Side-chain changes in a minibinder against a Frankia PsrA protein

The target was the PsrA tetracyclin repressor-like C-terminal domain-containing protein from Frankia, possibly a single domain of it. All structures and binding effects described here were inferred by computation rather than observed.

Target sequence: MESLPDLDMLWMGLCSTIRHGATAARLGAYTPGVVDALEPGVTPWAARMLAAEDLIRNAAAGLDSPQDRAVRLLLGLSPGTAGLRVSVRRARAADALRIAPASLRGDREHALMWDLAVQVCKLLLQR

Starting 64-residue minibinder: KVEINTDVRIKKDFVRILKYLIRETKNPNAKKLFKAFLRRWKHFSLKRTKKDAPLLAGIFYDTQ

Computed backbone of the complex, before any changes:
Amino acid sequence: MESLPDLDMLWMGLCSTIRHGATAARLGAYTPGVVDALEPGVTPWAARMLAAEDLIRNAAAGLDSPQDRAVRLLLGLSPGTAGLRVSVRRARAADALRIAPASLRGDREHALMWDLAVQVCKLLLQR
Amino acid sequence: KVEINTDVRIKKDFVRILKYLIRETKNPNAKKLFKAFLRRWKHFSLKRTKKDAPLLAGIFYDTQ
């Protein structure tokens, strides 16, 4: 079993994906360190990008409702959201949580990414 | 006041559980995860603590 990434570093990395989203192409273009943390190794880069997105999607599916939907909206992983600006994705995620968009930014958003990071670690431990 | 006493007890139980999991796990990656939670326990709300405790116990069970 490969070494688990440091949870605090994973958490910060996942927070950094909010700006551009977590689809494979955007992970590879804007947050390549997240791809490296999630899918280390010698597999071709495009495959690692896709696997990283899949891991994030599977981790999000492990969250309780409505956090699972909020994370998918926030990261541009819900249908029709990959091209939306971060402000629009935040508003939709806040809607899913039944809070104001201003209430999402900051601590609540970071708490969602912590929950996601823990689910990622859970999946990595199962490998 | 009763709520406050319950909160303190729940968080003390969480710390006790974390220390047990760190001591007893045979999986070094799981130990790394439990230590990250122990490092940050003072920052966690009661709601997060109640949510995370059974999750971590499940991870411990699954990685033995």

The starting design met the target mainly through its second and third helices. On helix 2, Asn29 and Lys32 hydrogen-bonded to the backbone of the target's N-terminal loop, and Leu33, Ala36 and Phe37 gathered around target Leu7. Binder Arg39 formed salt bridges with target Asp6 and Asp8, while binder Phe37, Arg40, Phe44 and Arg48 lay against target Trp114. On helix 3, Arg48 and Lys51 paired with target Asp115, with binder Asp52 nearby. Each trial was compared with the best design so far, called the reference.

Trial 1. From what the model said, L33Y, A36K and D52L together likely diminished binding greatly. In the reference, binder Leu33 and Ala36 rested against target Leu7, and Leu33 also reached target Cys121. The variant could not be placed reliably. A bulky tyrosine and a charged lysine may have suited this nonpolar patch poorly, but their effects could not be separated from that of D52L.

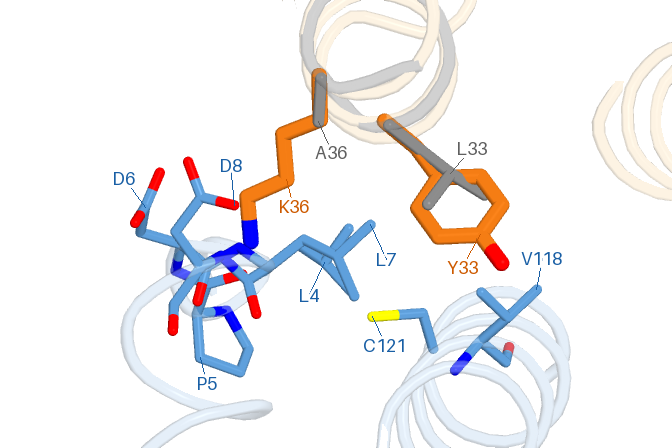
L33Y and A36K are overlaid on the reference pose near target Leu4, Leu7 and Cys121, with old side chains gray, new ones orange and target residues blue. Here and below, any dashes link polar atoms that lie close in one sampled model; the text follows the consensus of the predictions, so the two can differ.

Trial 2. Predicted binding after H43K was sharply reduced. Binder His43, on helix 2, had made no lasting contact with the target, yet with lysine there the model found no dependable binding arrangement. The contacts did not explain this loss.

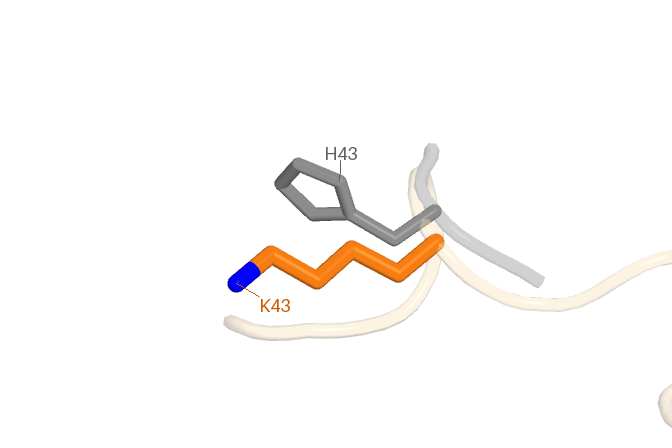
H43K is shown with no target residue close enough to draw.

Trial 3. Introducing R48V, L55Y and I59E was predicted to lower binding greatly. Binder Arg48 had bridged to target Asp115 and hydrogen-bonded to the backbone of target Ala111, neither of which a valine side chain can do. Binder Leu55 had only grazed the target, while Ile59 had leaned on target Lys122. The variant's position was uncertain, so losing the arginine was only one plausible cause.

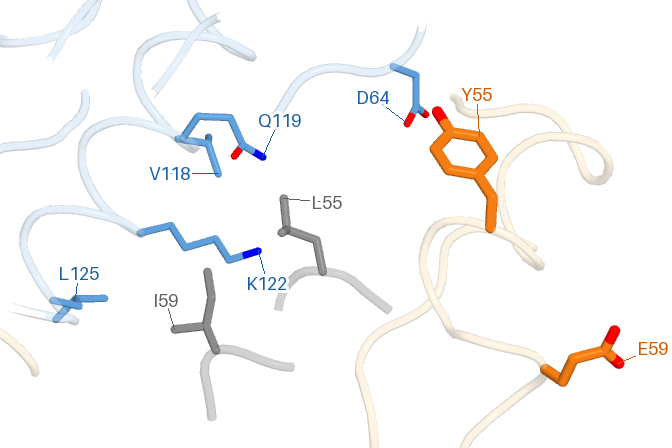
L55Y and I59E are overlaid on the reference pose near target Val118, Gln119, Lys122 and Leu125.

Trial 4. What R39W, R40K and R48I did to this binder was lower its computed affinity steeply. The original arginines had reached target Asp6 and Asp8 from position 39, Trp11 and Trp114 from position 40, and Asp115 from position 48. No trustworthy pose emerged. Tryptophan and isoleucine cannot form salt bridges, so lost charge pairing may have contributed.

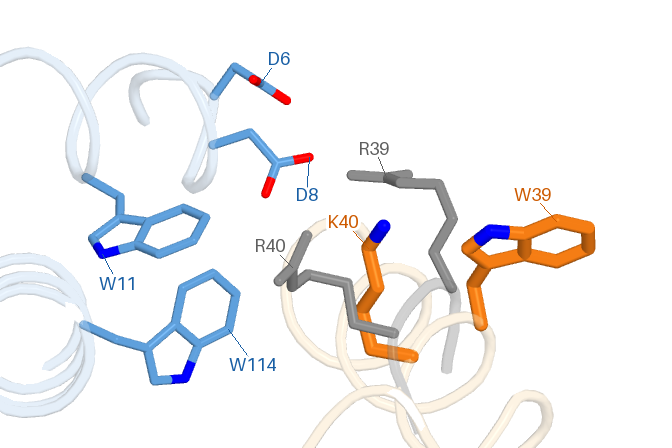
R40K and R39W are overlaid on the reference pose beside target Asp6, Asp8, Trp11 and Trp114.

Trial 5. With the reference as the baseline, R40Y, F44D and R48A greatly lowered predicted affinity. All three original side chains had touched target Trp114, whose broad ring offers a surface for aromatic groups and the long arm of arginine. The model could not settle on a placement, perhaps because aspartate and alanine offered that ring little cover. The starting design remained the reference.

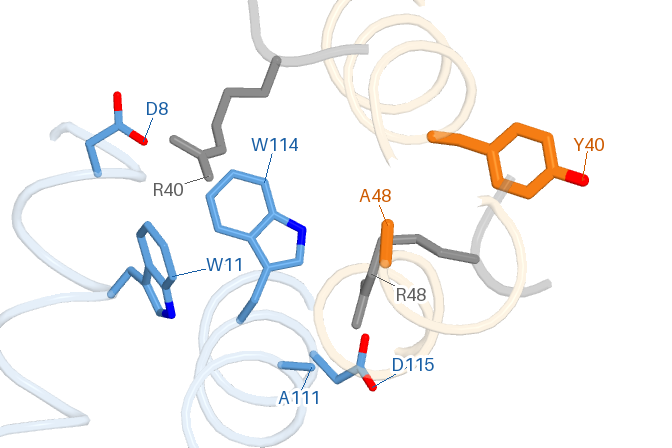
R40Y and R48A are overlaid on the reference pose near target Trp11, Ala111, Trp114 and Asp115.

Trial 6. According to the model, K42R, H43K and D52F likely enhanced binding greatly. Binder Asp52 had held a negative charge near target Asp115, whereas Phe52 lay against both Trp114 and Asp115 of the target. Binder Arg48 gained a close contact with target Ala111, and binder Lys51 switched its salt bridge from target Asp115 to target Asp64. Positions 42 and 43 had no persistent contact before or after. Trading charge repulsion for aromatic contact was a plausible explanation, although D52F was never tested alone. H43K, unfavorable by itself in trial 2, was accommodated in this combination. All three substitutions were carried forward.

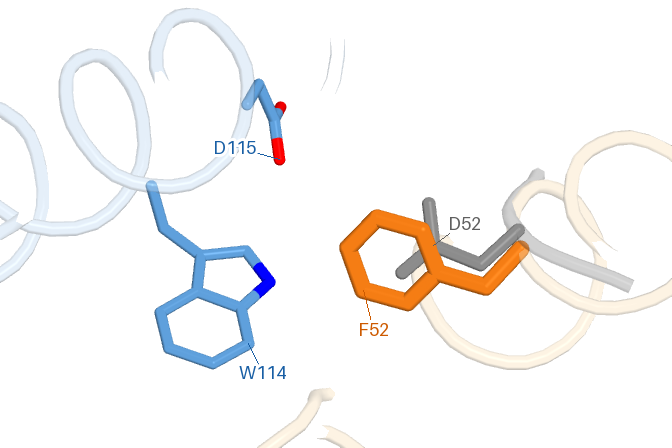
D52F is shown beside target Trp114 and Asp115.

Trial 7. Binding after I10T was predicted to improve. This binder loop position made no sustained target contact as either isoleucine or the smaller, more polar threonine. Elsewhere, binder Arg48 lost its hydrogen bond to target Ala111, and binder Phe52 lost contact with target Asp115. These changes did not account for the gain. I10T became part of the reference.

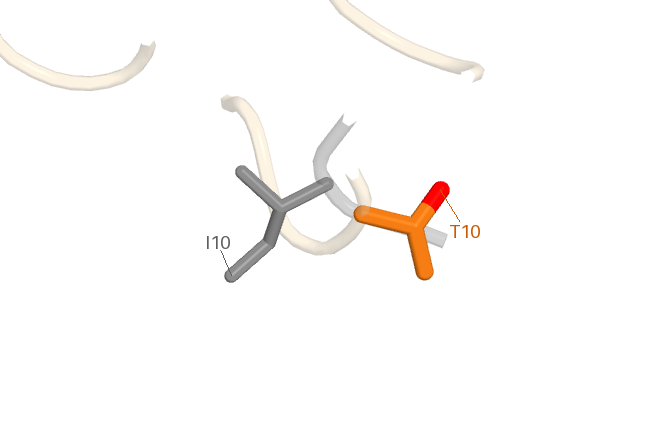
I10T is shown with no target residue within drawing range.

Trial 8. Introducing Y20E, A36Q and F37L was expected to lower binding sharply. Binder Gln36 added contact with target Asp6 and a hydrogen bond to the backbone of target Leu7. Leu37, however, kept only target Leu7, where Phe37 had also reached Trp114 and Val118. Binder Arg39 lost its salt bridges and Arg40 left target Trp11, while position 20 stayed off the interface. These losses apparently outweighed the gains, which included new contacts from binder Phe52 and Leu55.

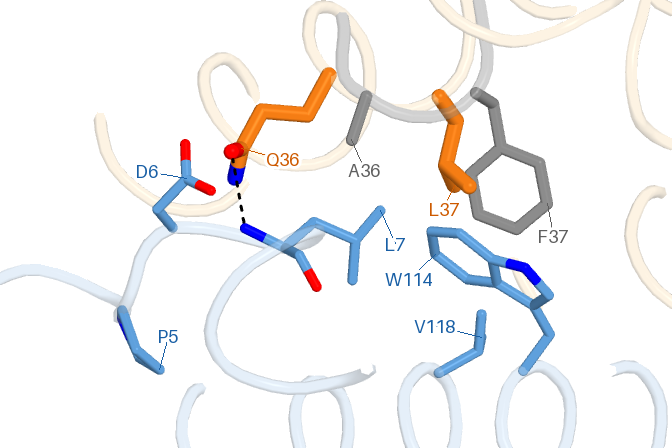
A36Q and F37L are shown with target Asp6, Leu7, Trp114 and Val118.

Trial 9. The effect of N29L, F37L and L55T was a large fall in computed affinity. Binder Leu29 lay along the target's N-terminal loop but could not make Asn29's hydrogen bonds to the backbone of Glu2 and Leu4. Thr55, like the leucine before it, only brushed the target. As in trial 8, Leu37 fell short of target Trp114 and Val118, and binder Arg39 lost its salt bridges, though other contacts appeared. The repetition cast suspicion on F37L without isolating it.

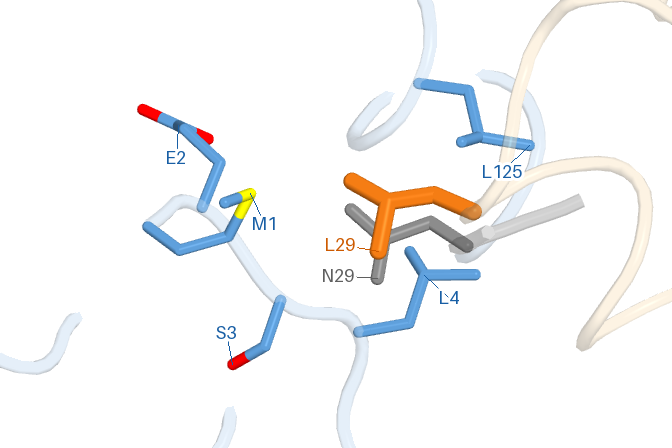
N29L is shown with target Met1, Glu2, Ser3, Leu4 and Leu125.

Trial 10. Against the reference, R48I greatly lowered predicted affinity. Binder Arg48 had touched target Ala111 and paired with target Asp115, whereas isoleucine held no regular contact. Because this substitution came alone, it showed the importance of position 48, which probably needed both reach and positive charge to engage the aspartate.

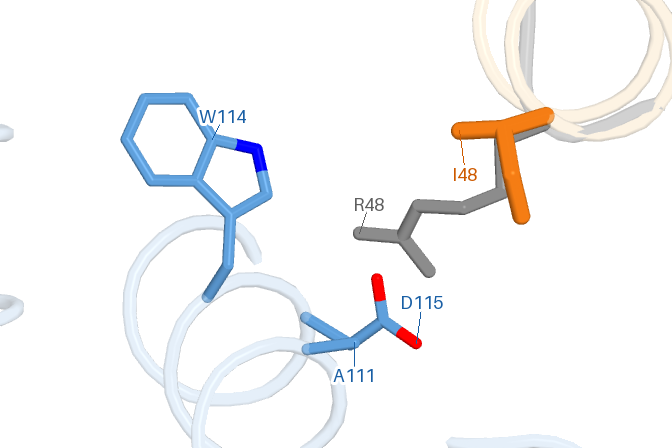
R48I is shown beside target Ala111, Trp114 and Asp115.

Trial 11. From what the model said, F44Y likely diminished binding. The tyrosine, in a binder loop, stayed against target Trp114 and added a hydrogen bond to it, but binder Arg48 lost contact with target Ala111. The hydroxyl may have shifted the local fit, or cost more to remove from water than its new bond repaid.

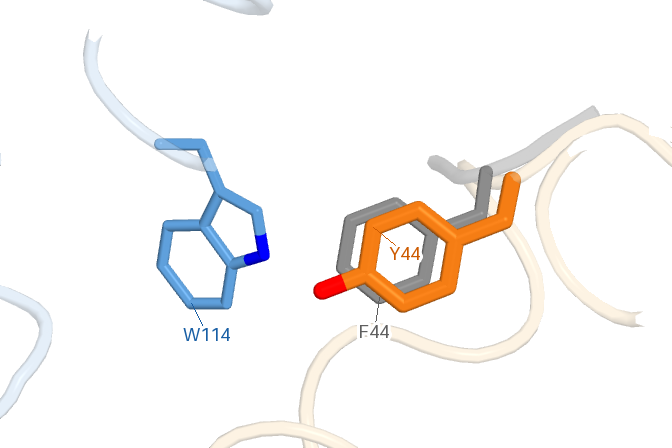
F44Y is shown beside target Trp114.

Trial 12. Modelled binding after F52L was greatly reduced. Binder Phe52 had rested on target Trp114, but leucine made no lasting contact, and binder Arg48 again parted from target Ala111. Both side chains are uncharged and hydrophobic, so avoiding repulsion from target Asp115 seemed to be only part of the requirement. The size and flat face of the ring probably mattered too.

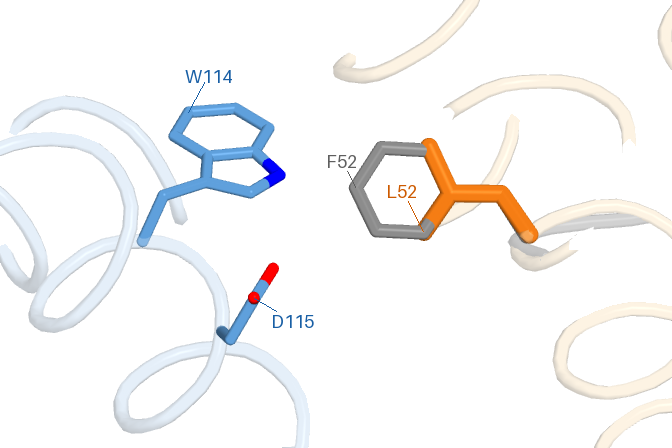
F52L is shown with target Trp114 and Asp115.

Trial 13. Introducing K32I, F37W and L55P was predicted to lower binding severely. Binder Lys32 had hydrogen-bonded to target Ser3 and the backbone of Leu4, and binder Phe37 had fitted among target Leu7, Trp114 and Val118. The variant had no reliable placement. Isoleucine lacks a side-chain hydrogen-bond donor, tryptophan may have been too large, and proline may have distorted helix 3, so any of them could have contributed.

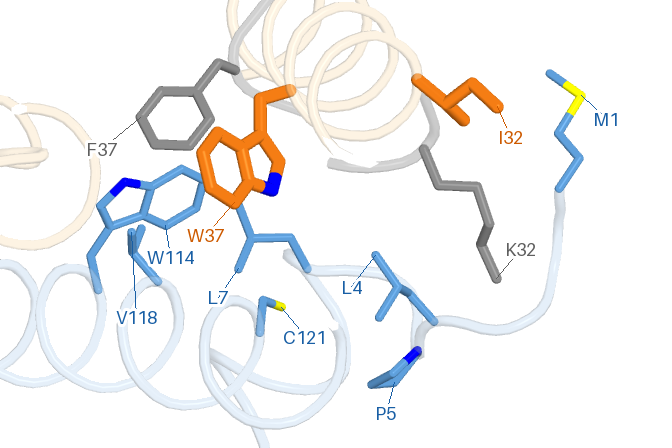
F37W and K32I are shown near target Leu4, Leu7, Trp114 and Val118.

Trial 14. In this binder, K51S kept computed affinity about the same. Lys51 only skimmed target Asp115 in the current reference, so there was probably little to lose. Serine made no persistent contact, and binder Arg48 regained its hydrogen bond to the backbone of target Ala111. The substitution was not carried forward.

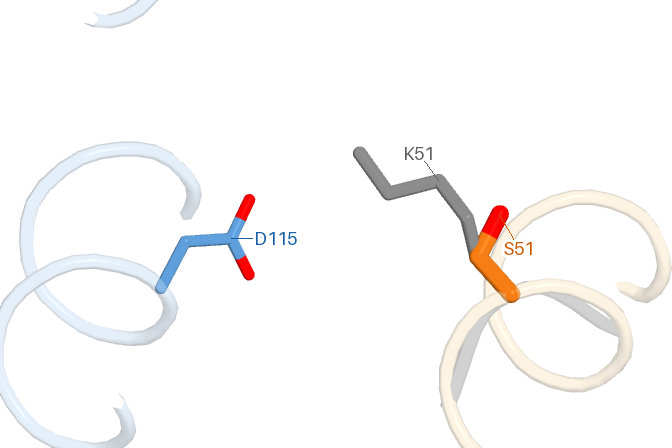
K51S is shown near target Asp115.

Trial 15. Relative to the reference, Y20K, P28E and W41Y kept predicted affinity near baseline. Binder position 20, on helix 1, and positions 28 and 41, on helix 2, had no sustained target contact before or after. That may be why changes in charge and size were tolerated. The reference was retained.

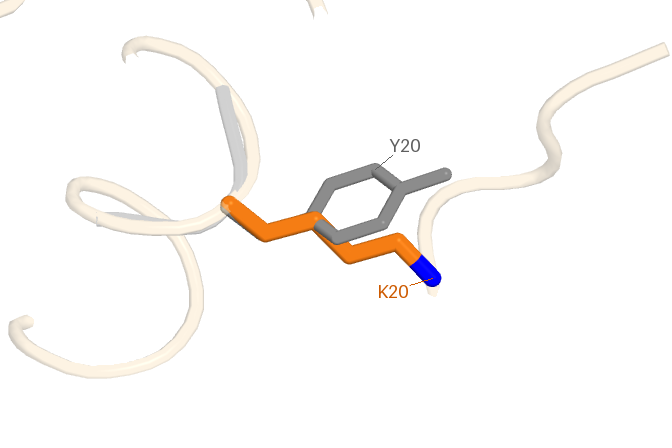
Y20K is shown with no target residue near enough to include.

Trial 16. According to the model, K12Q, R16K and T49V likely had little effect on binding. Neither the old nor the new side chains consistently engaged the target, whether at positions 12 and 16 on helix 1 or at position 49 on helix 3, which fitted the neutral result. None was adopted.

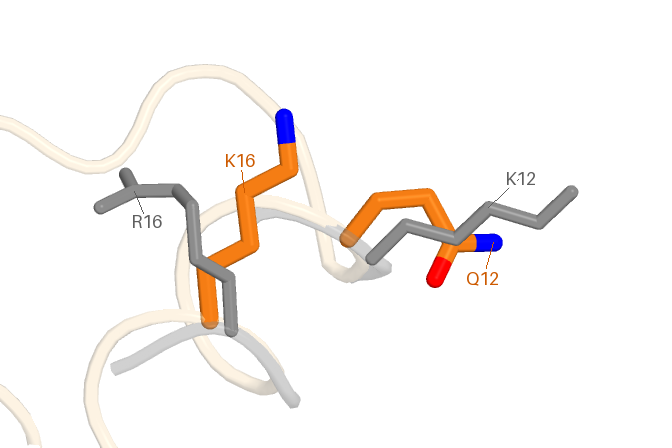
K12Q and R16K are shown with no target residue close enough to draw.

Trial 17. Predicted binding after R48L was sharply reduced. Like isoleucine in trial 10, leucine gave up the salt bridge to target Asp115 and the contact with target Ala111, and offered nothing lasting in exchange. This supported the inference that a hydrophobic side chain could not stand in for the long, charged arginine.

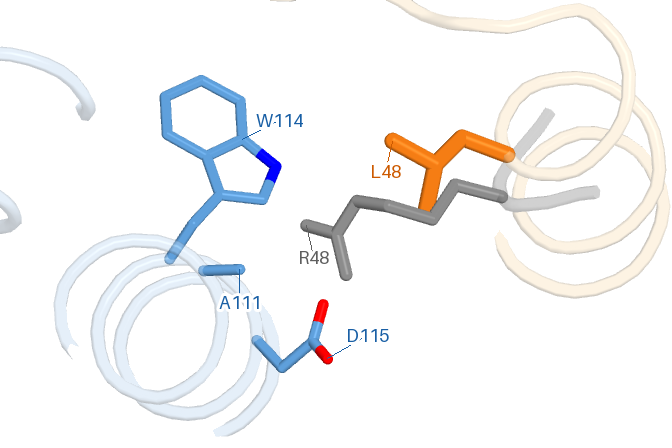
R48L is shown beside target Ala111, Trp114 and Asp115.

The best design overall was the one from trial 7, which carried I10T, K42R, H43K and D52F. It was predicted to bind far better than the starting design, and its interface was modelled with confidence.

Final sequence: KVEINTDVRTKKDFVRILKYLIRETKNPNAKKLFKAFLRRWRKFSLKRTKKFAPLLAGIFYDTQ

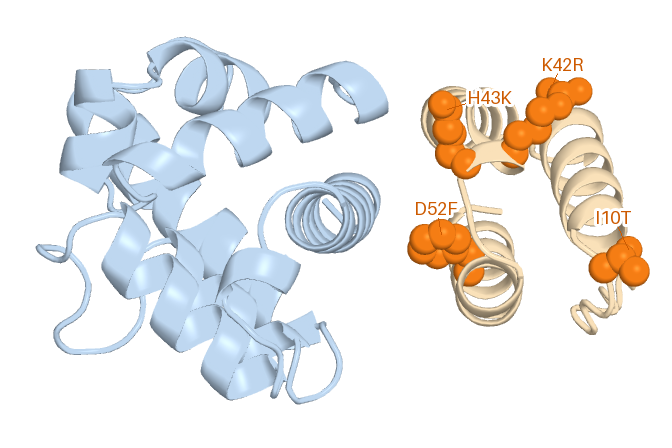
The final complex is shown with the target pale blue, the binder pale orange and the side chains that differ from the start as orange spheres.

For this target, the predictions favored aromatic cover for Trp114 and a positive partner for neighboring Asp115. The clearest evidence came from single substitutions in the binder: arginine was strongly preferred to leucine or isoleucine at 48, phenylalanine was strongly preferred to leucine at 52, and phenylalanine was preferred to tyrosine at 44. Threonine was favored over isoleucine at 10, for reasons the contacts did not reveal.

Support for the rest of the interface was less direct, because those positions changed only in groups. The favored binder placed Phe37 among target Leu7, Trp114 and Val118, with nonpolar Leu33 and small Ala36 also against Leu7. Its polar Asn29 and Lys32 hydrogen-bonded to the target's N-terminal loop, its Arg39 paired with target Asp6 and Asp8, and its Arg40 lay against target Trp11 and Trp114. Binder Ile59 and the untested Thr63 extended the contact to target Lys122 and Leu125.

The predictions argued against replacing the salt-bridging arginines with hydrophobic residues, shrinking the interface phenylalanines and, more tentatively, placing an acid beside target Asp115. Extra hydrogen bonds did not guarantee a gain. Positions away from the interface were often tolerant, but H43K and I10T showed that even these could shift predicted binding.